Designing a minibinder against an N-acetyltransferase domain-containing protein

The target is an N-acetyltransferase domain-containing protein, or one domain of it: MLDLILTIQRDEYGIAITAQDQPDLSDIPAFYQNGTGDFWVAQADGGLVGTIALRDIGSGQAALRKMFVAASHRGRTAGVAQALLDRLKAEARDRGVRQLWLGTTDRFLAAHRFYEKNGFGLVAAENLPAHFLRMAVDSRFYGLALG

The starting binder is: QDAFERAMRLMFFADNWQYYRPALAVRAYRRAIRLFRRVMRSPDFSAARKRKAREFRDASRMVMRGEQALERRLGGGRSDASAEARLRRLERAD

In silico complex, binder last:
């Protein structure tokens, strides 16, 4: 799992990011698997090919985090990203989440189109809720209302 | 490790610890901001890298100010010796 995530993050940021810089990856049960939150993986042929996480931030709101898909399984044919997002949305609804938020970088243009195709709306950083603490590294933010 | 890379690692540390250790996050943001300013003044960095440094400096200041305001309302953060040791290592690079 860490090898997949760190490889993608190092490519995205262009720096030597480590697991020690990310306390959530050191204790997934404590960070994600509480309240309405959870963490999901996608496996193919006995290998990990994707992740997605939901973090409960209270008040019927949650943050979508740690969305990573192996390069070999990206795009229209694999459907890994879509399957992970569909699972997260279904579980979030069942657990009473009414609003999702996320941040991403400008370098992932395919991710921007993916979220927009799935109904996420662009949100200015100033309009994010106070308890969604944006990351300074992120430059684009999205919101999605869940029924 | 150059000044931009050091600044990015400090900012990334702060981004990931702001929910759990806001005082450490603020300290890391302050250091990252200083390093981004150094990048912006240095002839050793490209114009593109300097533009990113300006963007990240501005974002770090915005997030840091929000963390400080939240910290004052909530009465401060908790200490974590392992997080503090990690931050000290990041601060000592060079």

All structures and binding effects described here come from computation rather than measurement.

Does the Tyr19Val+Phe56Met design hold on to the target more tightly? Seemingly not; its predicted grip stays similar, and the starting binder remains the parent sequence. In helix 1, Val19 still touches the target's Leu133 but loses tyrosine's hydrogen bonds to the His131 and Leu133 backbone. In helix 3, Met56 only grazes target Val137, where phenylalanine packs. A new salt bridge from binder Arg9 to target Asp21 may compensate.

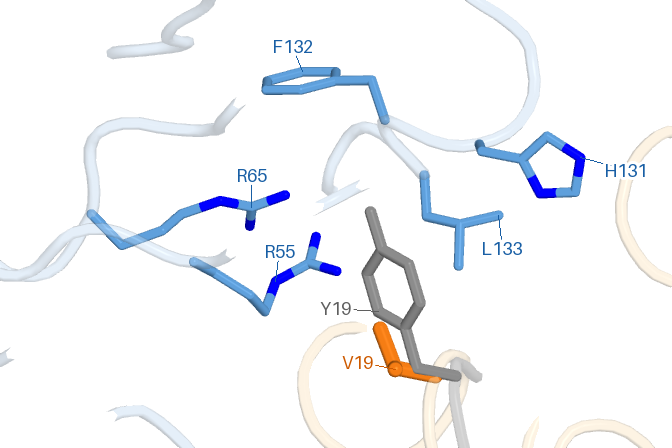
Tyr19Val near target His131 and Leu133, with the old side chain gray, the new one orange and target residues blue. Only one of the repeated predictions is pictured each time, with dashes for its possible hydrogen bonds; the discussion ignores those that don't recur across predictions.

Would Asp15Val be a gain or a loss for binding? A large predicted loss, with no reliable placement on the target. Asp15, in helix 1, rests against the target's Met135 and Ala136 and hydrogen-bonds to the backbone of Ala136 and Val137. Valine's side chain cannot accept these bonds, which probably removes an anchor.

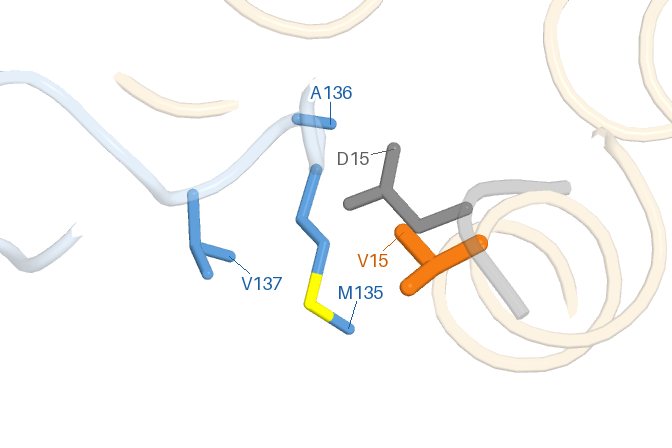
Asp15Val beside target Met135, Ala136 and Val137.

If the budget covers only improvements, does Phe12His+Ser60Asp qualify? It doesn't; predicted binding falls sharply and the binder's position becomes uncertain. Phe12, in helix 1, contacts the target's Tyr13, Ile17, Asp21 and Gln22, while Ser60, in helix 3, brushes its Ala136. Added polarity or charge could be unwelcome at either partly nonpolar spot.

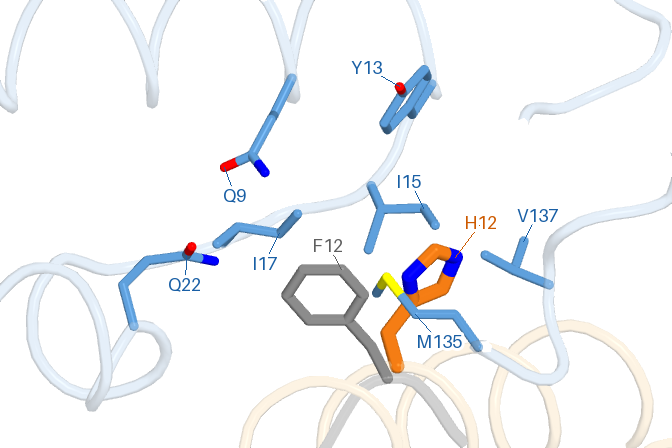
Phe12His among target Tyr13, Ile17 and Gln22.

Does Phe56Leu tighten the hold? Apparently not; the modelled grip is much the same, and the mutation is set aside. Leucine only skims the target's Ala136 and Val137, suggesting that this parent can spare the ring's fuller packing on Val137.

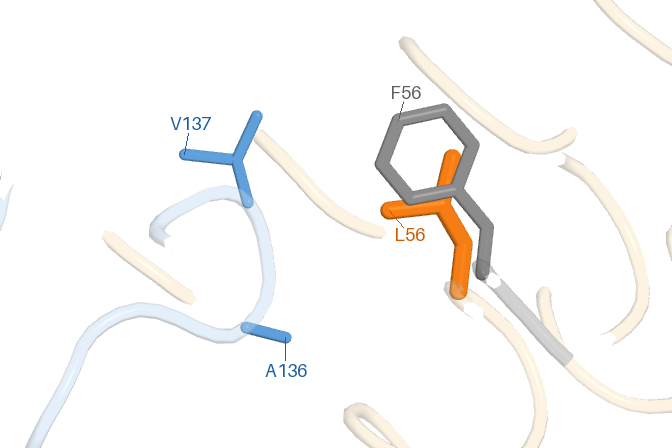
Phe56Leu beside target Ala136 and Val137.

Is Asp15Tyr+Arg86Leu a gain or a loss? A heavy computed loss, leaving no dependable bound structure. Bulky tyrosine replaces the aspartate that grips the target's backbone. In helix 4, leucine replaces an arginine that lies against target Gln20 and forms a salt bridge with target Asp21. Either change could hurt.

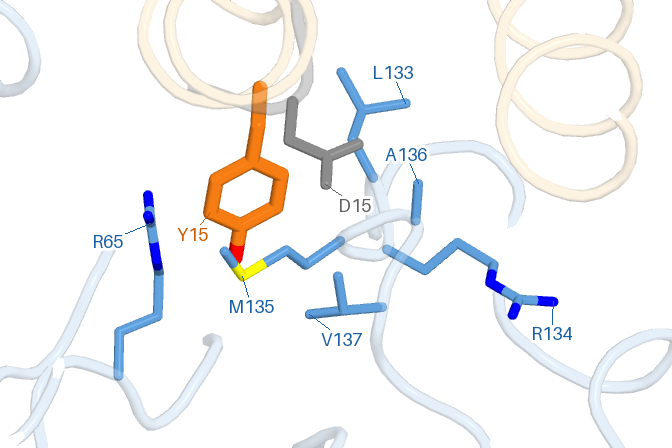
Asp15Tyr near target Met135, Ala136 and Val137.

Does Glu5Ser+Asp15Ala earn a place in the budget? No; expected binding drops steeply, again without a clear docking position. Glu5, in helix 1, has no lasting target contact, so suspicion falls on losing Asp15. Small, branched and aromatic replacements all fare badly, which points to a need for the carboxylate.

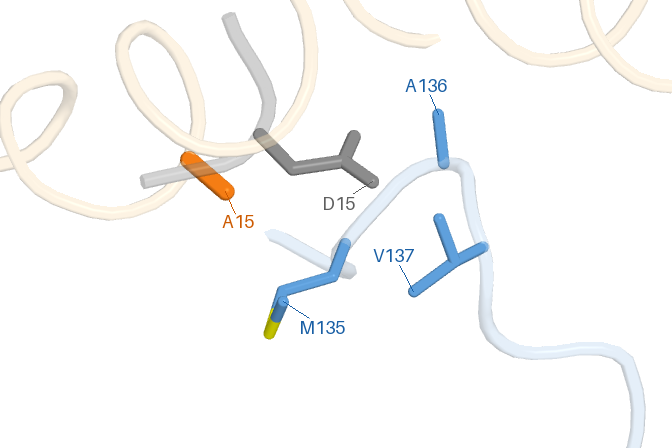
Asp15Ala beside target Met135, Ala136 and Val137.

Does Tyr20Leu+Val63Thr grip more firmly? Seemingly not; its predicted hold loosens. In helix 1, residue 20 switches from the target's Pro23 to its Phe31. In helix 3, the more polar Thr63 keeps target Arg134 but loses Ala136. The altered packing may outweigh a new salt bridge between binder Arg9 and target Asp21.

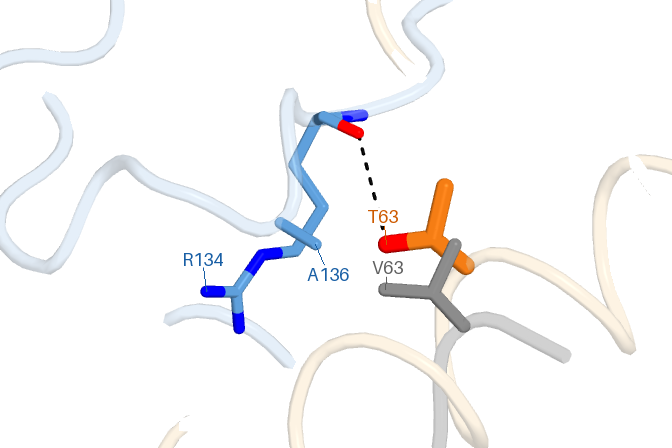
Val63Thr beside target Arg134 and Ala136.

Would Phe12Met+Ser60Pro help or harm binding? Harm it, the prediction says, and the bound arrangement is uncertain. Flexible methionine replaces the ring lying against the target's Tyr13 and Ile17, while proline may distort helix 3 near target Ala136. Their effects cannot be separated.

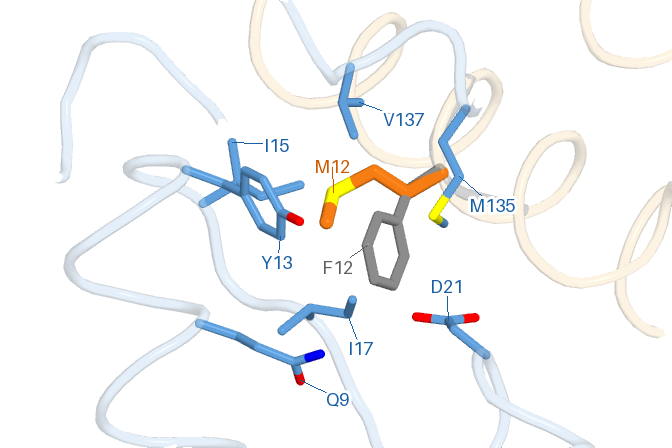
Phe12Met among target Tyr13, Ile15 and Ile17.

Is Arg9His+Phe12Leu worth paying for? It is; predicted binding rises greatly, and this becomes the parent sequence. In helix 1, Arg9 only grazes the target's Ile15 and Ala16, whereas His9 rests on Ile15 and hydrogen-bonds to target Asp21. Leu12 keeps the target's Tyr13 and Ile17 and trades its polar Asp21 and Gln22 for Ile15 and Val137. Binder Met8 shifts from target Ile15 to Tyr13, and binder Phe13 reaches Asp21. Together the mutations seem to match polar and nonpolar partners better.

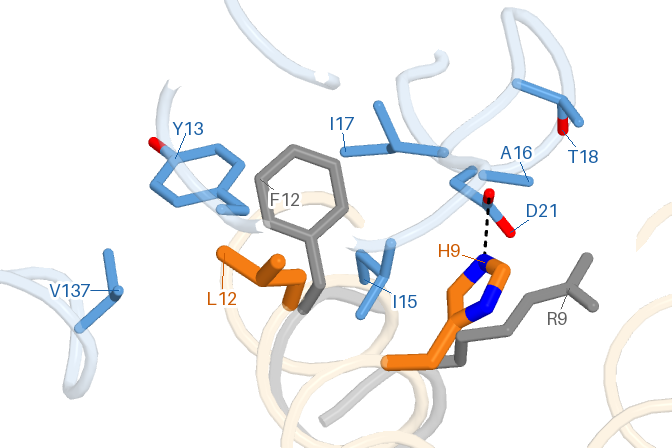
Arg9His+Phe12Leu among target Tyr13, Ile15, Asp21 and Val137.

Does Gln1Ile+Arg89Leu hold more tightly than this new parent? Seemingly not; its computed grip is far weaker. The binder's first residue loses a glancing touch on target Ile15, and residue 89, in helix 4, loses its hydrogen bond to target Gln20. Binder His9 also loses its bond to target Asp21, although binder Asn16 gains one to that residue's backbone. Neither greasy replacement finds a steady partner, which may explain the cost.

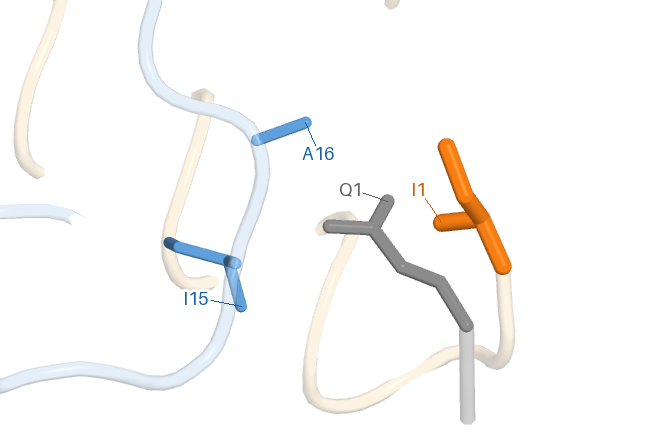
Gln1Ile near target Ile15 and Ala16.

Would Glu67Thr+Arg86Tyr be a gain or a loss? A predicted gain, and both mutations join the parent sequence. Tyr86 keeps arginine's hydrogen bond to target Thr18 and its contact with Gln20, and replaces the salt bridge to Asp21 with a hydrogen bond and packing. A ring tipped with a hydroxyl plausibly suits this polar patch. However, Thr67 in helix 3 also gives up a faint touch on target Leu133, and some helix 1 packing is lost, so the credit stays with the pair.

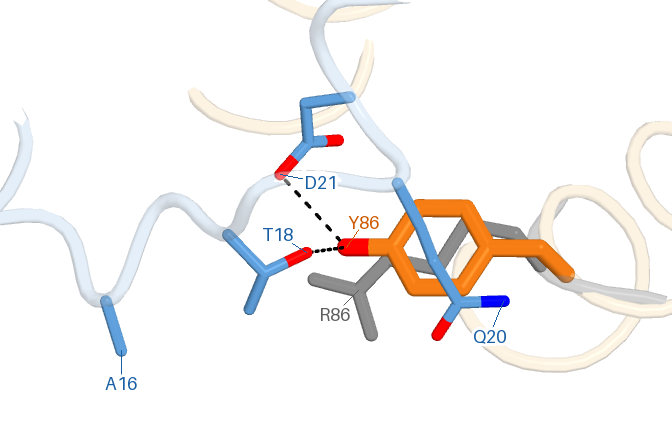
Arg86Tyr beside target Thr18, Gln20 and Asp21.

Does Ala69Glu qualify as an improvement? It doesn't; modelled binding goes down. Neither residue at this helix 3 position steadily touches the target. Binder Trp17 loses a hydrogen bond to the backbone of target Asp21, but the contacts do not explain why.

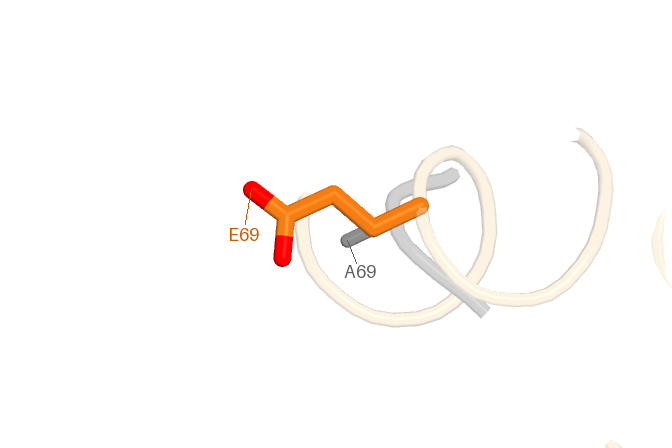
Ala69Glu, with no target residue close enough to draw.

Does Gln18Glu+Tyr86Phe cling more tightly? Apparently not; its predicted grip loosens greatly. In helix 1, Glu18 still touches target Leu133 but loses the bond to the Arg134 backbone, probably because it lacks glutamine's hydrogen donor. Phe86 keeps its packing but has no hydroxyl to bond with target Thr18 and Asp21. Binder Leu70 also leaves Leu133. Preserving shape seems insufficient when hydrogen bonds go.

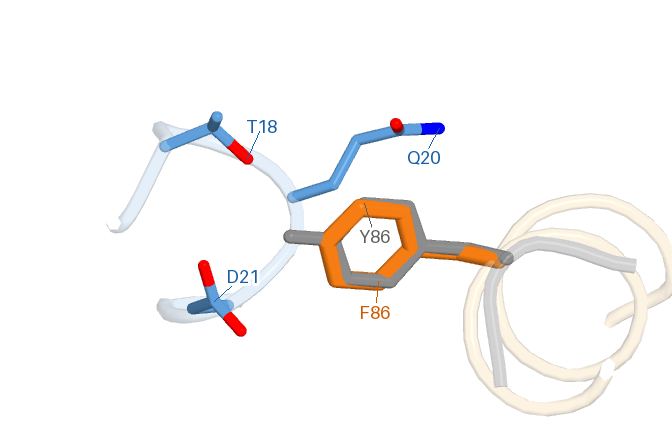
Tyr86Phe beside target Thr18, Gln20 and Asp21.

Does binding gain or lose from Leu12Ile+Arg89Leu? It is expected to lose. Like leucine, Ile12 touches the target's Tyr13, Ile15 and Val137, while Leu89 again forfeits the bond to target Gln20. That bond is the more visible explanation, though isoleucine's branching may also matter.

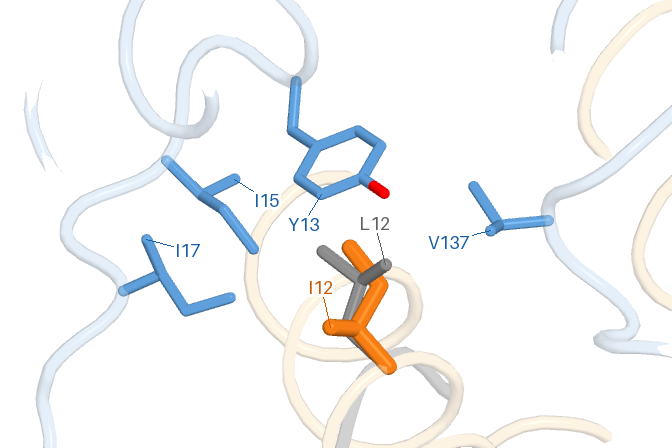
Leu12Ile among target Tyr13, Ile15 and Val137.

Should the budget stretch to Phe56Leu+Leu90Phe? No; computed binding falls a long way. Leu56 thins the packing on target Val137, residue 90 in helix 4 loses its light touch on target Asp21, and binder Glu5 leaves target Ile15. Phe56Leu alone is neutral in the starting binder, so Leu90Phe is suspect, but the parent now differs too.

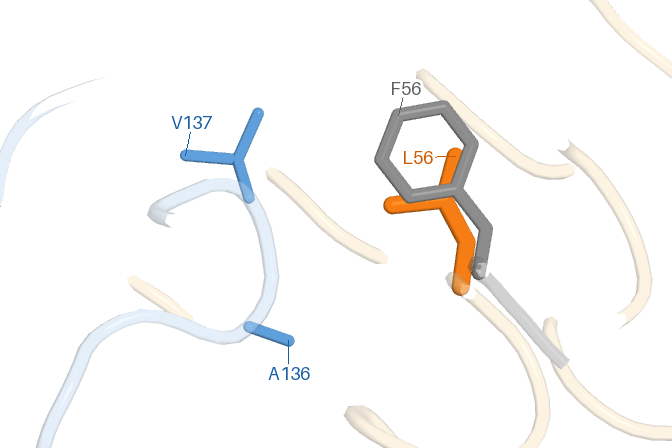
Phe56Leu near target Ala136 and Val137.

Does Leu12Lys+Val63Ile strengthen the hold? Seemingly not; the predicted grip is much looser. Ile63 adds target Met135 to its contacts, but Lys12 loses target Ile15 and scarcely reaches Tyr13 and Val137. Binder His9 also loses its bond to target Asp21. A charge probably sits poorly in the nonpolar patch that leucine fills.

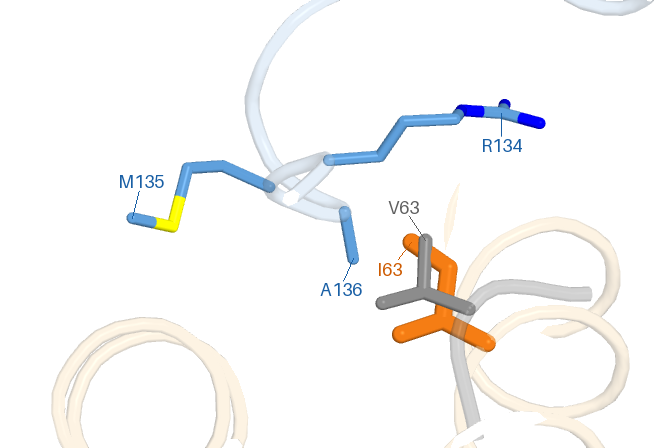
Val63Ile beside target Arg134, Met135 and Ala136.

Would Tyr19Arg be a gain or a loss? A predicted gain, and the mutation is kept. Arg19 still lies against the target's Arg55 and Leu133, but it loses tyrosine's bonds to the His131 and Leu133 backbone and brings a positive charge close to Arg55. Binder Asn16 also loses a bond to target Lys66. These contacts do not account for the improvement.

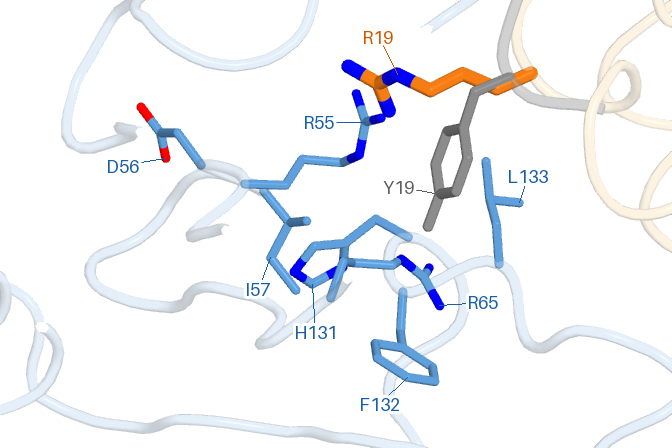
Tyr19Arg near target Arg55, Asp56, His131 and Leu133.

The best design overall, predicted to bind far better than the start, carries Arg9His+Phe12Leu+Tyr19Arg+Glu67Thr+Arg86Tyr: QDAFERAMHLMLFADNWQRYRPALAVRAYRRAIRLFRRVMRSPDFSAARKRKAREFRDASRMVMRGTQALERRLGGGRSDASAEAYLRRLERAD

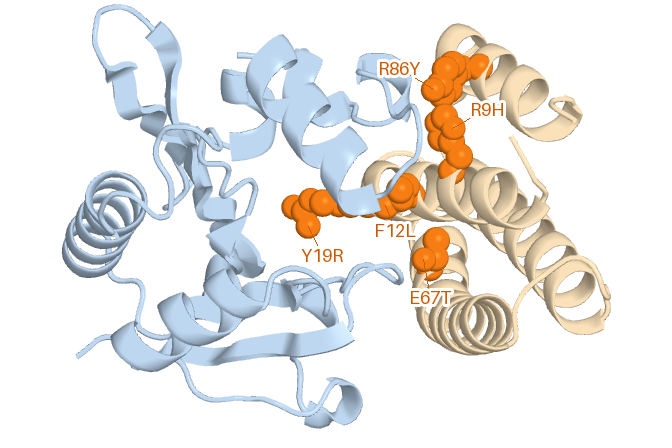
The whole final complex, with the target pale blue, the binder pale orange and the mutated side chains as orange spheres.

What, then, does this target want from a binder? The predictions favor an interface carried by helix 1, with aspartate at 15 bonding to the backbone of target Ala136 and Val137. They favor leucine at 12 against the target's Tyr13, Ile15 and Val137, paired with histidine at 9 reaching its Asp21. Arginine is preferred to tyrosine at 19, for unclear reasons. On helix 3, nonpolar Phe56 and Val63 cover target Val137 and Ala136. Paired mutations also suggest keeping hydrogen-bond donors: Gln18 for the target's Arg134 backbone, Tyr86 for its Thr18 and Asp21, and Arg89 near its Gln20.

Above all, the predictions discourage replacing the binder's Asp15. They also disfavor glutamate at 69 and, less certainly, polar or charged residues at 12, aspartate or proline at 60, and purely nonpolar side chains at 86 and 89.